User: How can a nanobody grip a site that mixes acidic side chains, exposed loop backbone and nonpolar helix surface? The target is pyrroloquinoline quinone biosynthesis protein PqqD from Cyanophyceae.

Target sequence: MFIKIYSDTCPYLAPGVRLFWDEVRQQSFLLFPEGTLVLNKTALAILELCNCERHTVSENYTVSEIIAALTMKYPSSNLDADVNLFLSQLAARGLIRFESNKSKAK

Starting nanobody: EVQLVESGGGLVQPGRSLTLSCAASGSSISSYVMGWYRQAPGKQRELVAAISKRRINYADSVKGRFTISRDNAKNSIYLQMNSLRPEDTALYYCARWSRRDINAKYWGQGTQVTVSS

Predicted complex (target, then binder):
């Protein structure tokens, strides 16, 4: 069951969810009240651009901007689909949210 | 719905410049990510430049030589290609990301760029 994601929305980590680098394990995690998720390089790269909550200088990335930036750094035949699936799965678990800036931008 | 038409390709000598144009019709491009892809024979299509309302990205292979720009009044994007090399030889495509299906893009037919002496 996947939440529909529009390419012009900007994702951000839900309250209480944060990224964590474990120096001992040399692994990145997504931390939340009910547990953790181990992040691979692609997942970490996506989530590092999910910074919509920092609106100070238009540093927010939309989903399509995340895909464009990452496509050039991480060659993958299915990066668009990987980003869509990953963000949809996190959204379904309440770990990521999307800000639709359409009404404020217009 | 949106139609994309590339132009400006041709045969040029190494070290020379070309400007590619992509005119969009049927829908405005102003709020979308747009990009230039290229595909050389026998190779995978690769994204070389992308532009959104706020950001521009380049592949490492073209950074410093290629410049993407957008003209919203003409509903067009451009690719200025300087210091062309034989390895830039490819069919160049304009693309627009779909808003409702992030797995999909709208494509033009392509314009051929050949860099050869």

Model: It has to compensate polar groups for the water they lose while fitting the nonpolar surface closely. All structures and binding effects here are computed predictions rather than measurements. Numbering runs sequentially along each chain, not by an antibody scheme.

User: Each round modifies the best design so far. What does R54->S + R55->V do in the nanobody's CDR2?

Model: Both arginines form salt bridges with target E65 and hydrogen bonds to the target backbone around N60. The predicted effect is strongly negative. No reliable pose emerges, plausibly because short, neutral side chains cannot replace that network.

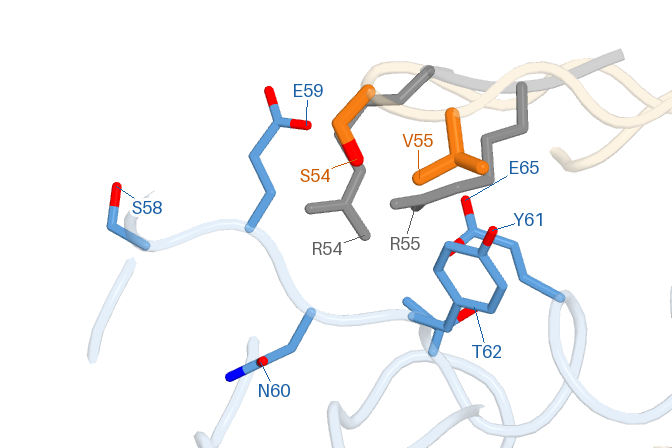
R54->S + R55->V near target N60, Y61 and E65, with old side chains gray, new ones orange and target residues blue. Each close-up shows one of several predicted models, with close polar atoms joined by dashes; some don't hold up in repeat predictions, and the text doesn't count them.

User: And R100->D, in CDR3?

Model: R100 rests against target Y6, and its backbone hydrogen-bonds to target K4. The predicted effect is positive, so this replacement carries forward. Aspartate keeps only the Y6 contact; removing a positive charge near that lysine may help.

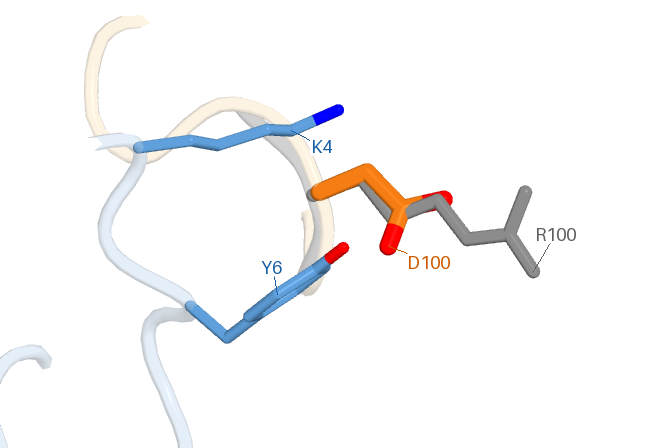
R100->D beside target K4 and Y6.

User: What about W97->G + S98->D + D100->V + N103->S?

Model: In CDR3, W97 covers target S64, I67 and A68, while the others meet target S7, Y6 and A81, respectively. This round has a large negative predicted effect and yields no dependable complex. Glycine may uncover the helix and loosen the loop, but its share is not isolated.

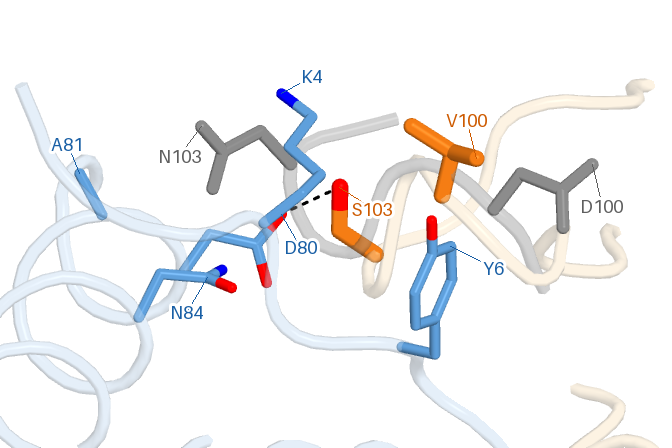
D100->V + N103->S with target Y6, A81 and N84.

User: How does R55->N + Y58->I + R99->W + I102->N fare?

Model: R55 and R99 pair with target E65 and D8, Y58 grazes target M72, and I102 nestles against target V63 and I67. The prediction is sharply negative, with no trustworthy pose. Losing salt bridges and nonpolar packing together could explain it.

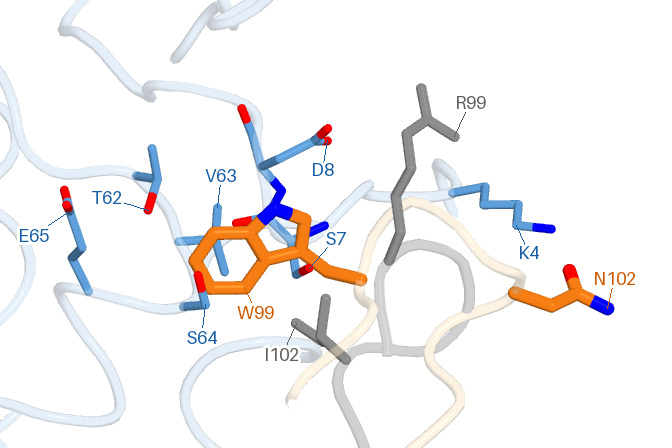
R99->W + I102->N overlaid on the earlier pose, near target S7, D8 and V63.

User: What happens with V33->N + R54->E + Y58->T + R99->H?

Model: V33 in CDR1 touches target S64 and E65, Y58 skims target M72, and the arginines pair with target E65 and D8. A strongly negative effect is predicted. The placement is uncertain, though E54 would plausibly repel target E65.

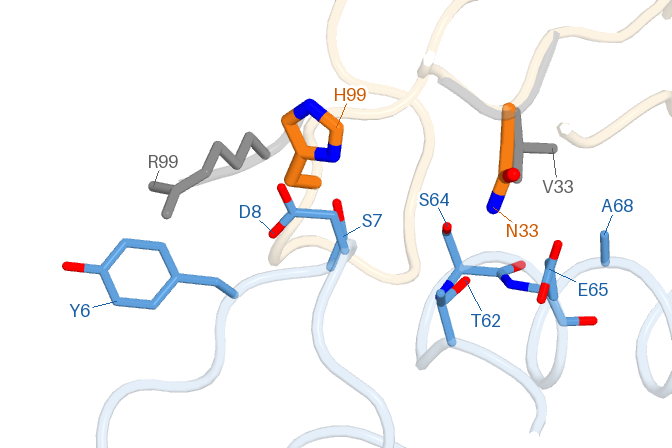
V33->N + R99->H overlaid on the earlier pose, near target D8, S64 and E65.

User: And S98->D + R99->N?

Model: Both original residues bond to target S7 through their backbones, and R99 also contacts target Y6 and D8. The predicted effect is strongly negative, leaving no credible pose. The loop may become too acidic beside target D8.

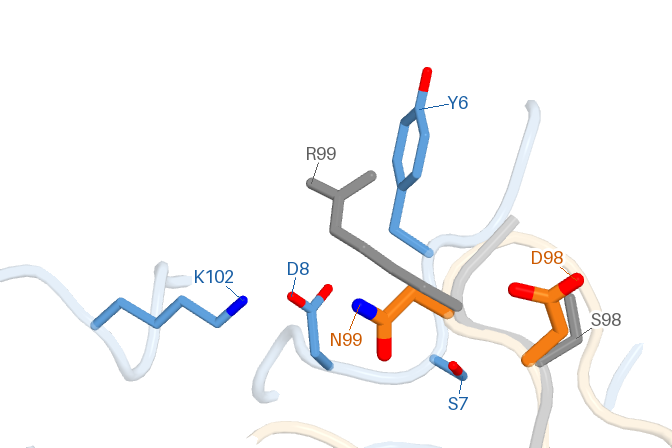
S98->D + R99->N near target Y6, S7 and D8.

User: What about R99->N alone?

Model: R99 has that same salt bridge to target D8. Here the predicted effect is negative, though less so. Asparagine keeps the backbone bond to target S7 and still touches D8, but loses the charge pairing, a likely cost in this design. Packing on target Y6, E65 and I67 also thins. The comparison suggests S98->D adds harm of its own.

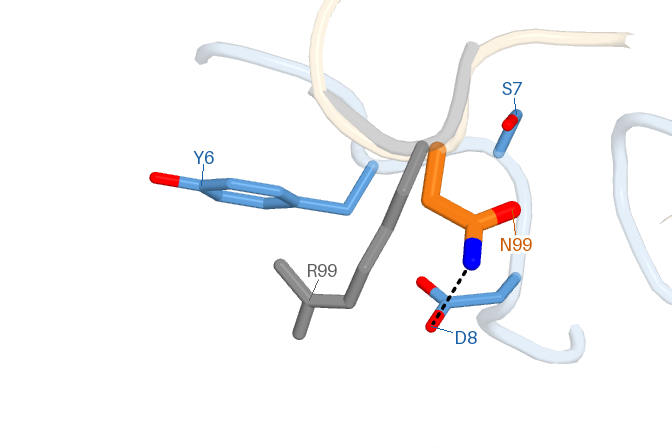
R99->N beside target Y6, S7 and D8.

User: What comes of K53->R + W97->F + I102->P + N103->T?

Model: K53 in CDR2 has no consistent partner. W97 lies on target S64, I67 and A68, I102 on target S7, V63, I67 and N84, and N103 on target A81. Together the replacements have a positive predicted effect, and all are kept.

F97 and P102 give up target I67, but P102 adds target I5, T103 adds target D80, and R53 brushes the target's tail. Binder R99 and D100 leave target Y6 and gain backbone bonds with target S7 and D8. Proline may stiffen CDR3 in a suitable shape, although no single replacement can take the credit.

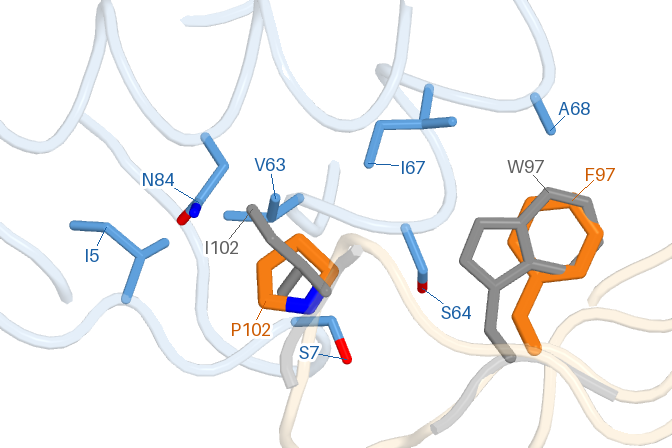
W97->F + I102->P among target I5, V63, A68 and N84.

User: And A50->R + R54->K in CDR2?

Model: A50 lightly touches target A68 and M72, while R54 engages target E65 and the backbone of S58 and N60. The effect is predicted to be strongly negative, without a settled pose. R50 may crowd the helix, and lysine may not reproduce arginine's branched hydrogen bonding.

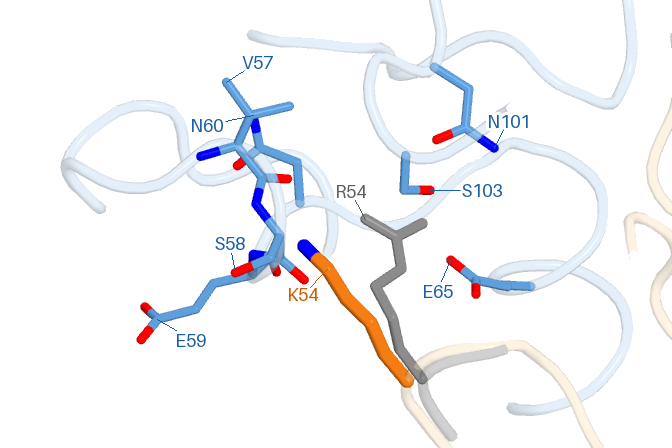
R54->K overlaid on the earlier pose, near target S58, N60 and E65.

User: What does P102->Q do?

Model: P102 sits against target I5, S7, V63 and N84. This single replacement has a large negative predicted effect. No reliable complex remains, suggesting that a flexible, polar side chain suits this partly nonpolar patch poorly.

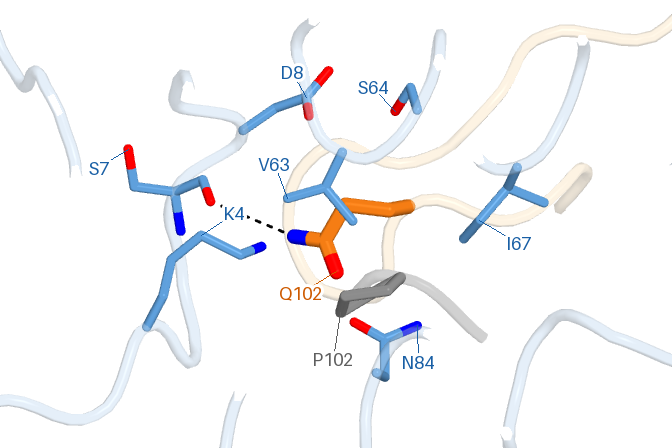
P102->Q near target S7, V63 and N84.

User: How about R99->K + P102->E?

Model: R99 pairs with the backbone of target S7 and D8, and P102 occupies the patch around target V63. The prediction is strongly negative, with the pose unresolved. Burying glutamate's charge is probably costly, though lysine's contribution is unknown.

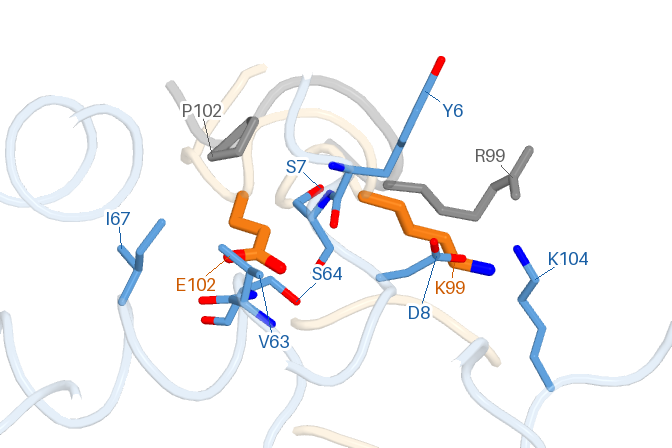
R99->K + P102->E overlaid on the earlier pose, near target S7, D8 and V63.

User: And V33->R + R55->I + Y58->F + D101->Q?

Model: V33 touches target S64 and E65, and R55 holds target E59, Y61 and E65. Y58 and D101 make only glancing contacts. The combined predicted effect is heavily negative, and no convincing pose appears. Crowding at binder position 33 and the loss of R55's bonds are both possible causes.

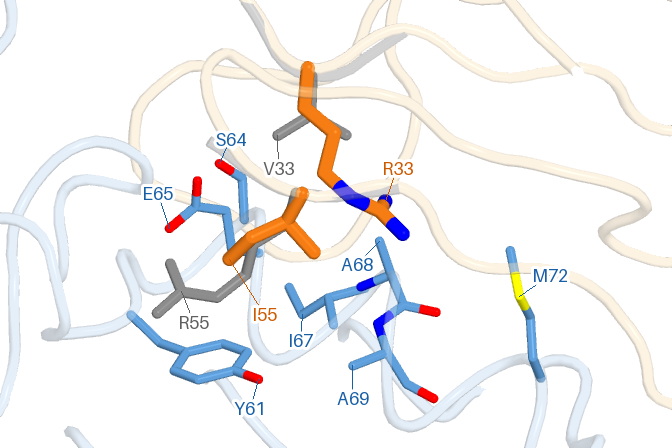
V33->R + R55->I overlaid on the earlier pose, near target Y61, S64 and E65.

User: What about N57->G + R99->N?

Model: N57 in CDR2 lies against target A69 and M72. R99 bonds to the backbone of target S7 and D8, now without a salt bridge. The predicted effect is positive, making this the best design so far.

N99 preserves those backbone bonds, and G57 only grazes target M72. Binder A50 now settles against M72, while D100 gains a salt bridge to target K4 and contact with Y6. Glycine may let the surfaces shift, and arginine may be dispensable once its charge pairing is gone.

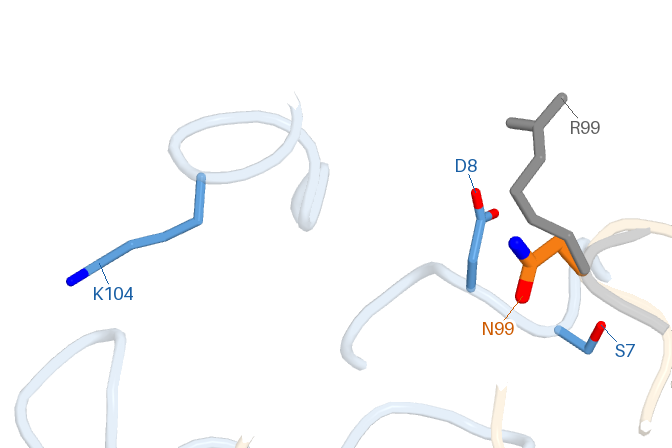
R99->N with target S7, D8 and K104.

User: How does N99->L + D100->Y + D101->S + P102->Q turn out?

Model: This CDR3 stretch follows target K4 through D8, with P102 also reaching target V63. A large negative effect is predicted, with no dependable placement. Glutamine at 102, already unfavorable alone, may be enough to explain it.

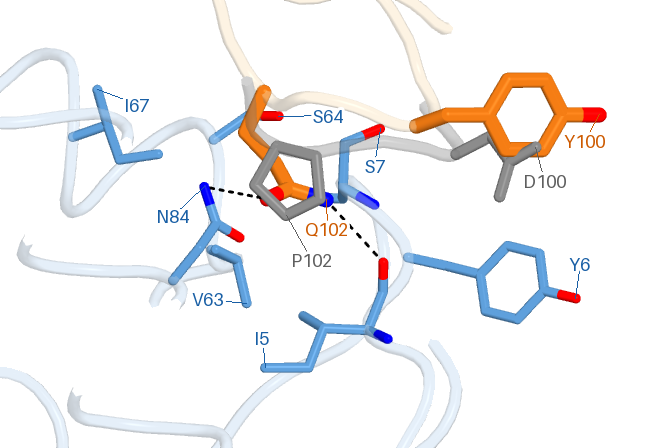
D100->Y + P102->Q near target Y6, S7 and V63.

User: And S28->P + G57->N + S98->D + T103->D?

Model: S28 in CDR1 has no steady partner, and G57 skims target M72. The S98 backbone bonds to target S7 and S64, and T103 touches target A81 and N84. The predicted effect is strongly negative.

D103 gains hydrogen bonds to those same partners and N57 meets M72, but D98 loses the S64 bond and A50 its M72 packing. Binder D100 also loses its salt bridge to target K4 and sits near target D8, so repulsion may outweigh the added bonds.

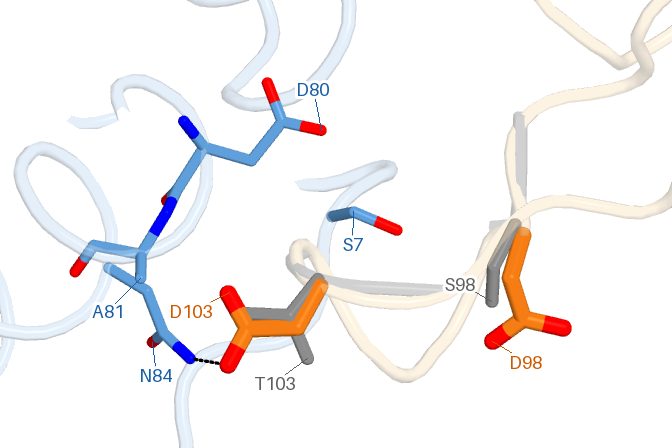
S98->D + T103->D with target S7, D80, A81 and N84.

User: What does D100->Y + P102->I do?

Model: D100 engages target K4, Y6 and S7, and P102 lies in the patch around target V63. The predicted effect is negative. I102 adds target I67 and D80, but Y100 lacks the salt bridge and the backbone-to-backbone bond with S7, and binder T103 loses its packing. The added contacts apparently cannot repay those losses.

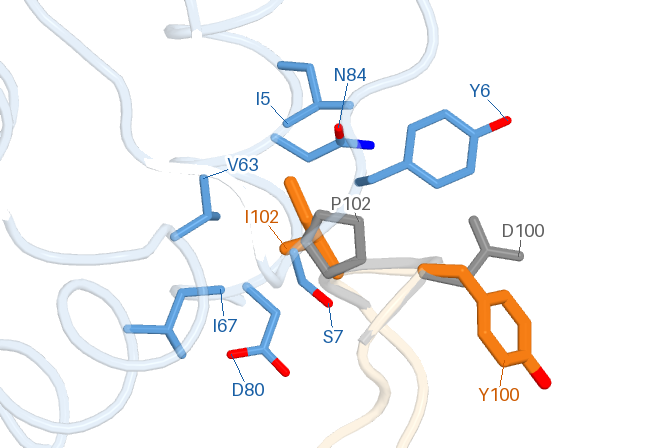
D100->Y + P102->I among target Y6, S7, V63 and I67.

User: Which design is best overall?

Model: The one carrying K53->R + N57->G + W97->F + R99->N + R100->D + I102->P + N103->T. Its predicted effect relative to the start is strongly positive, and its interface is modelled with confidence.

Final nanobody: EVQLVESGGGLVQPGRSLTLSCAASGSSISSYVMGWYRQAPGKQRELVAAISRRRIGYADSVKGRFTISRDNAKNSIYLQMNSLRPEDTALYYCARFSNDDPTAKYWGQGTQVTVSS

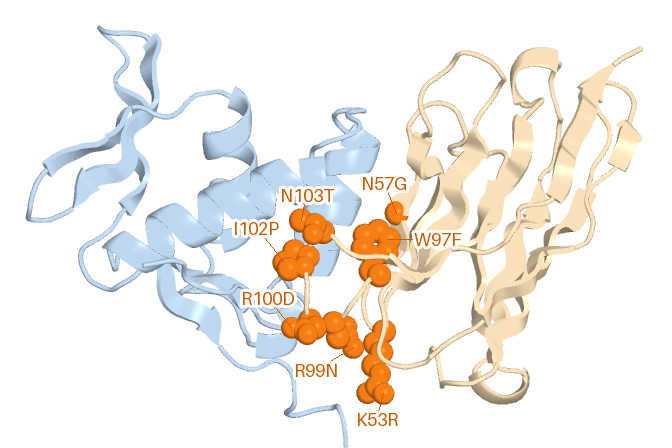
The final complex, with the target pale blue, the binder pale orange and side chains that differ from the start as orange spheres.

User: So what does this target want from a binder?

Model: The predictions favor arginines at binder positions 54 and 55, joining S52 around target E65 and bonding to nearby backbone. Nonpolar V33, L47, A50 and F97 cover the target helix from S64 to M72. In CDR3, they favor neutral S98 and N99 bonding through their backbones around target S7, aspartate at 100 facing target K4, and compact proline at 102 against target I5 and V63. Binder T103 and K105 meet target A81 and D80.

They disfavor glutamine, and probably glutamate, at 102, as well as aspartate at 98. Stripping the arginines at 54 and 55 or adding bulk at 33 or 50 also looks unfavorable, though that evidence comes only from combined replacements.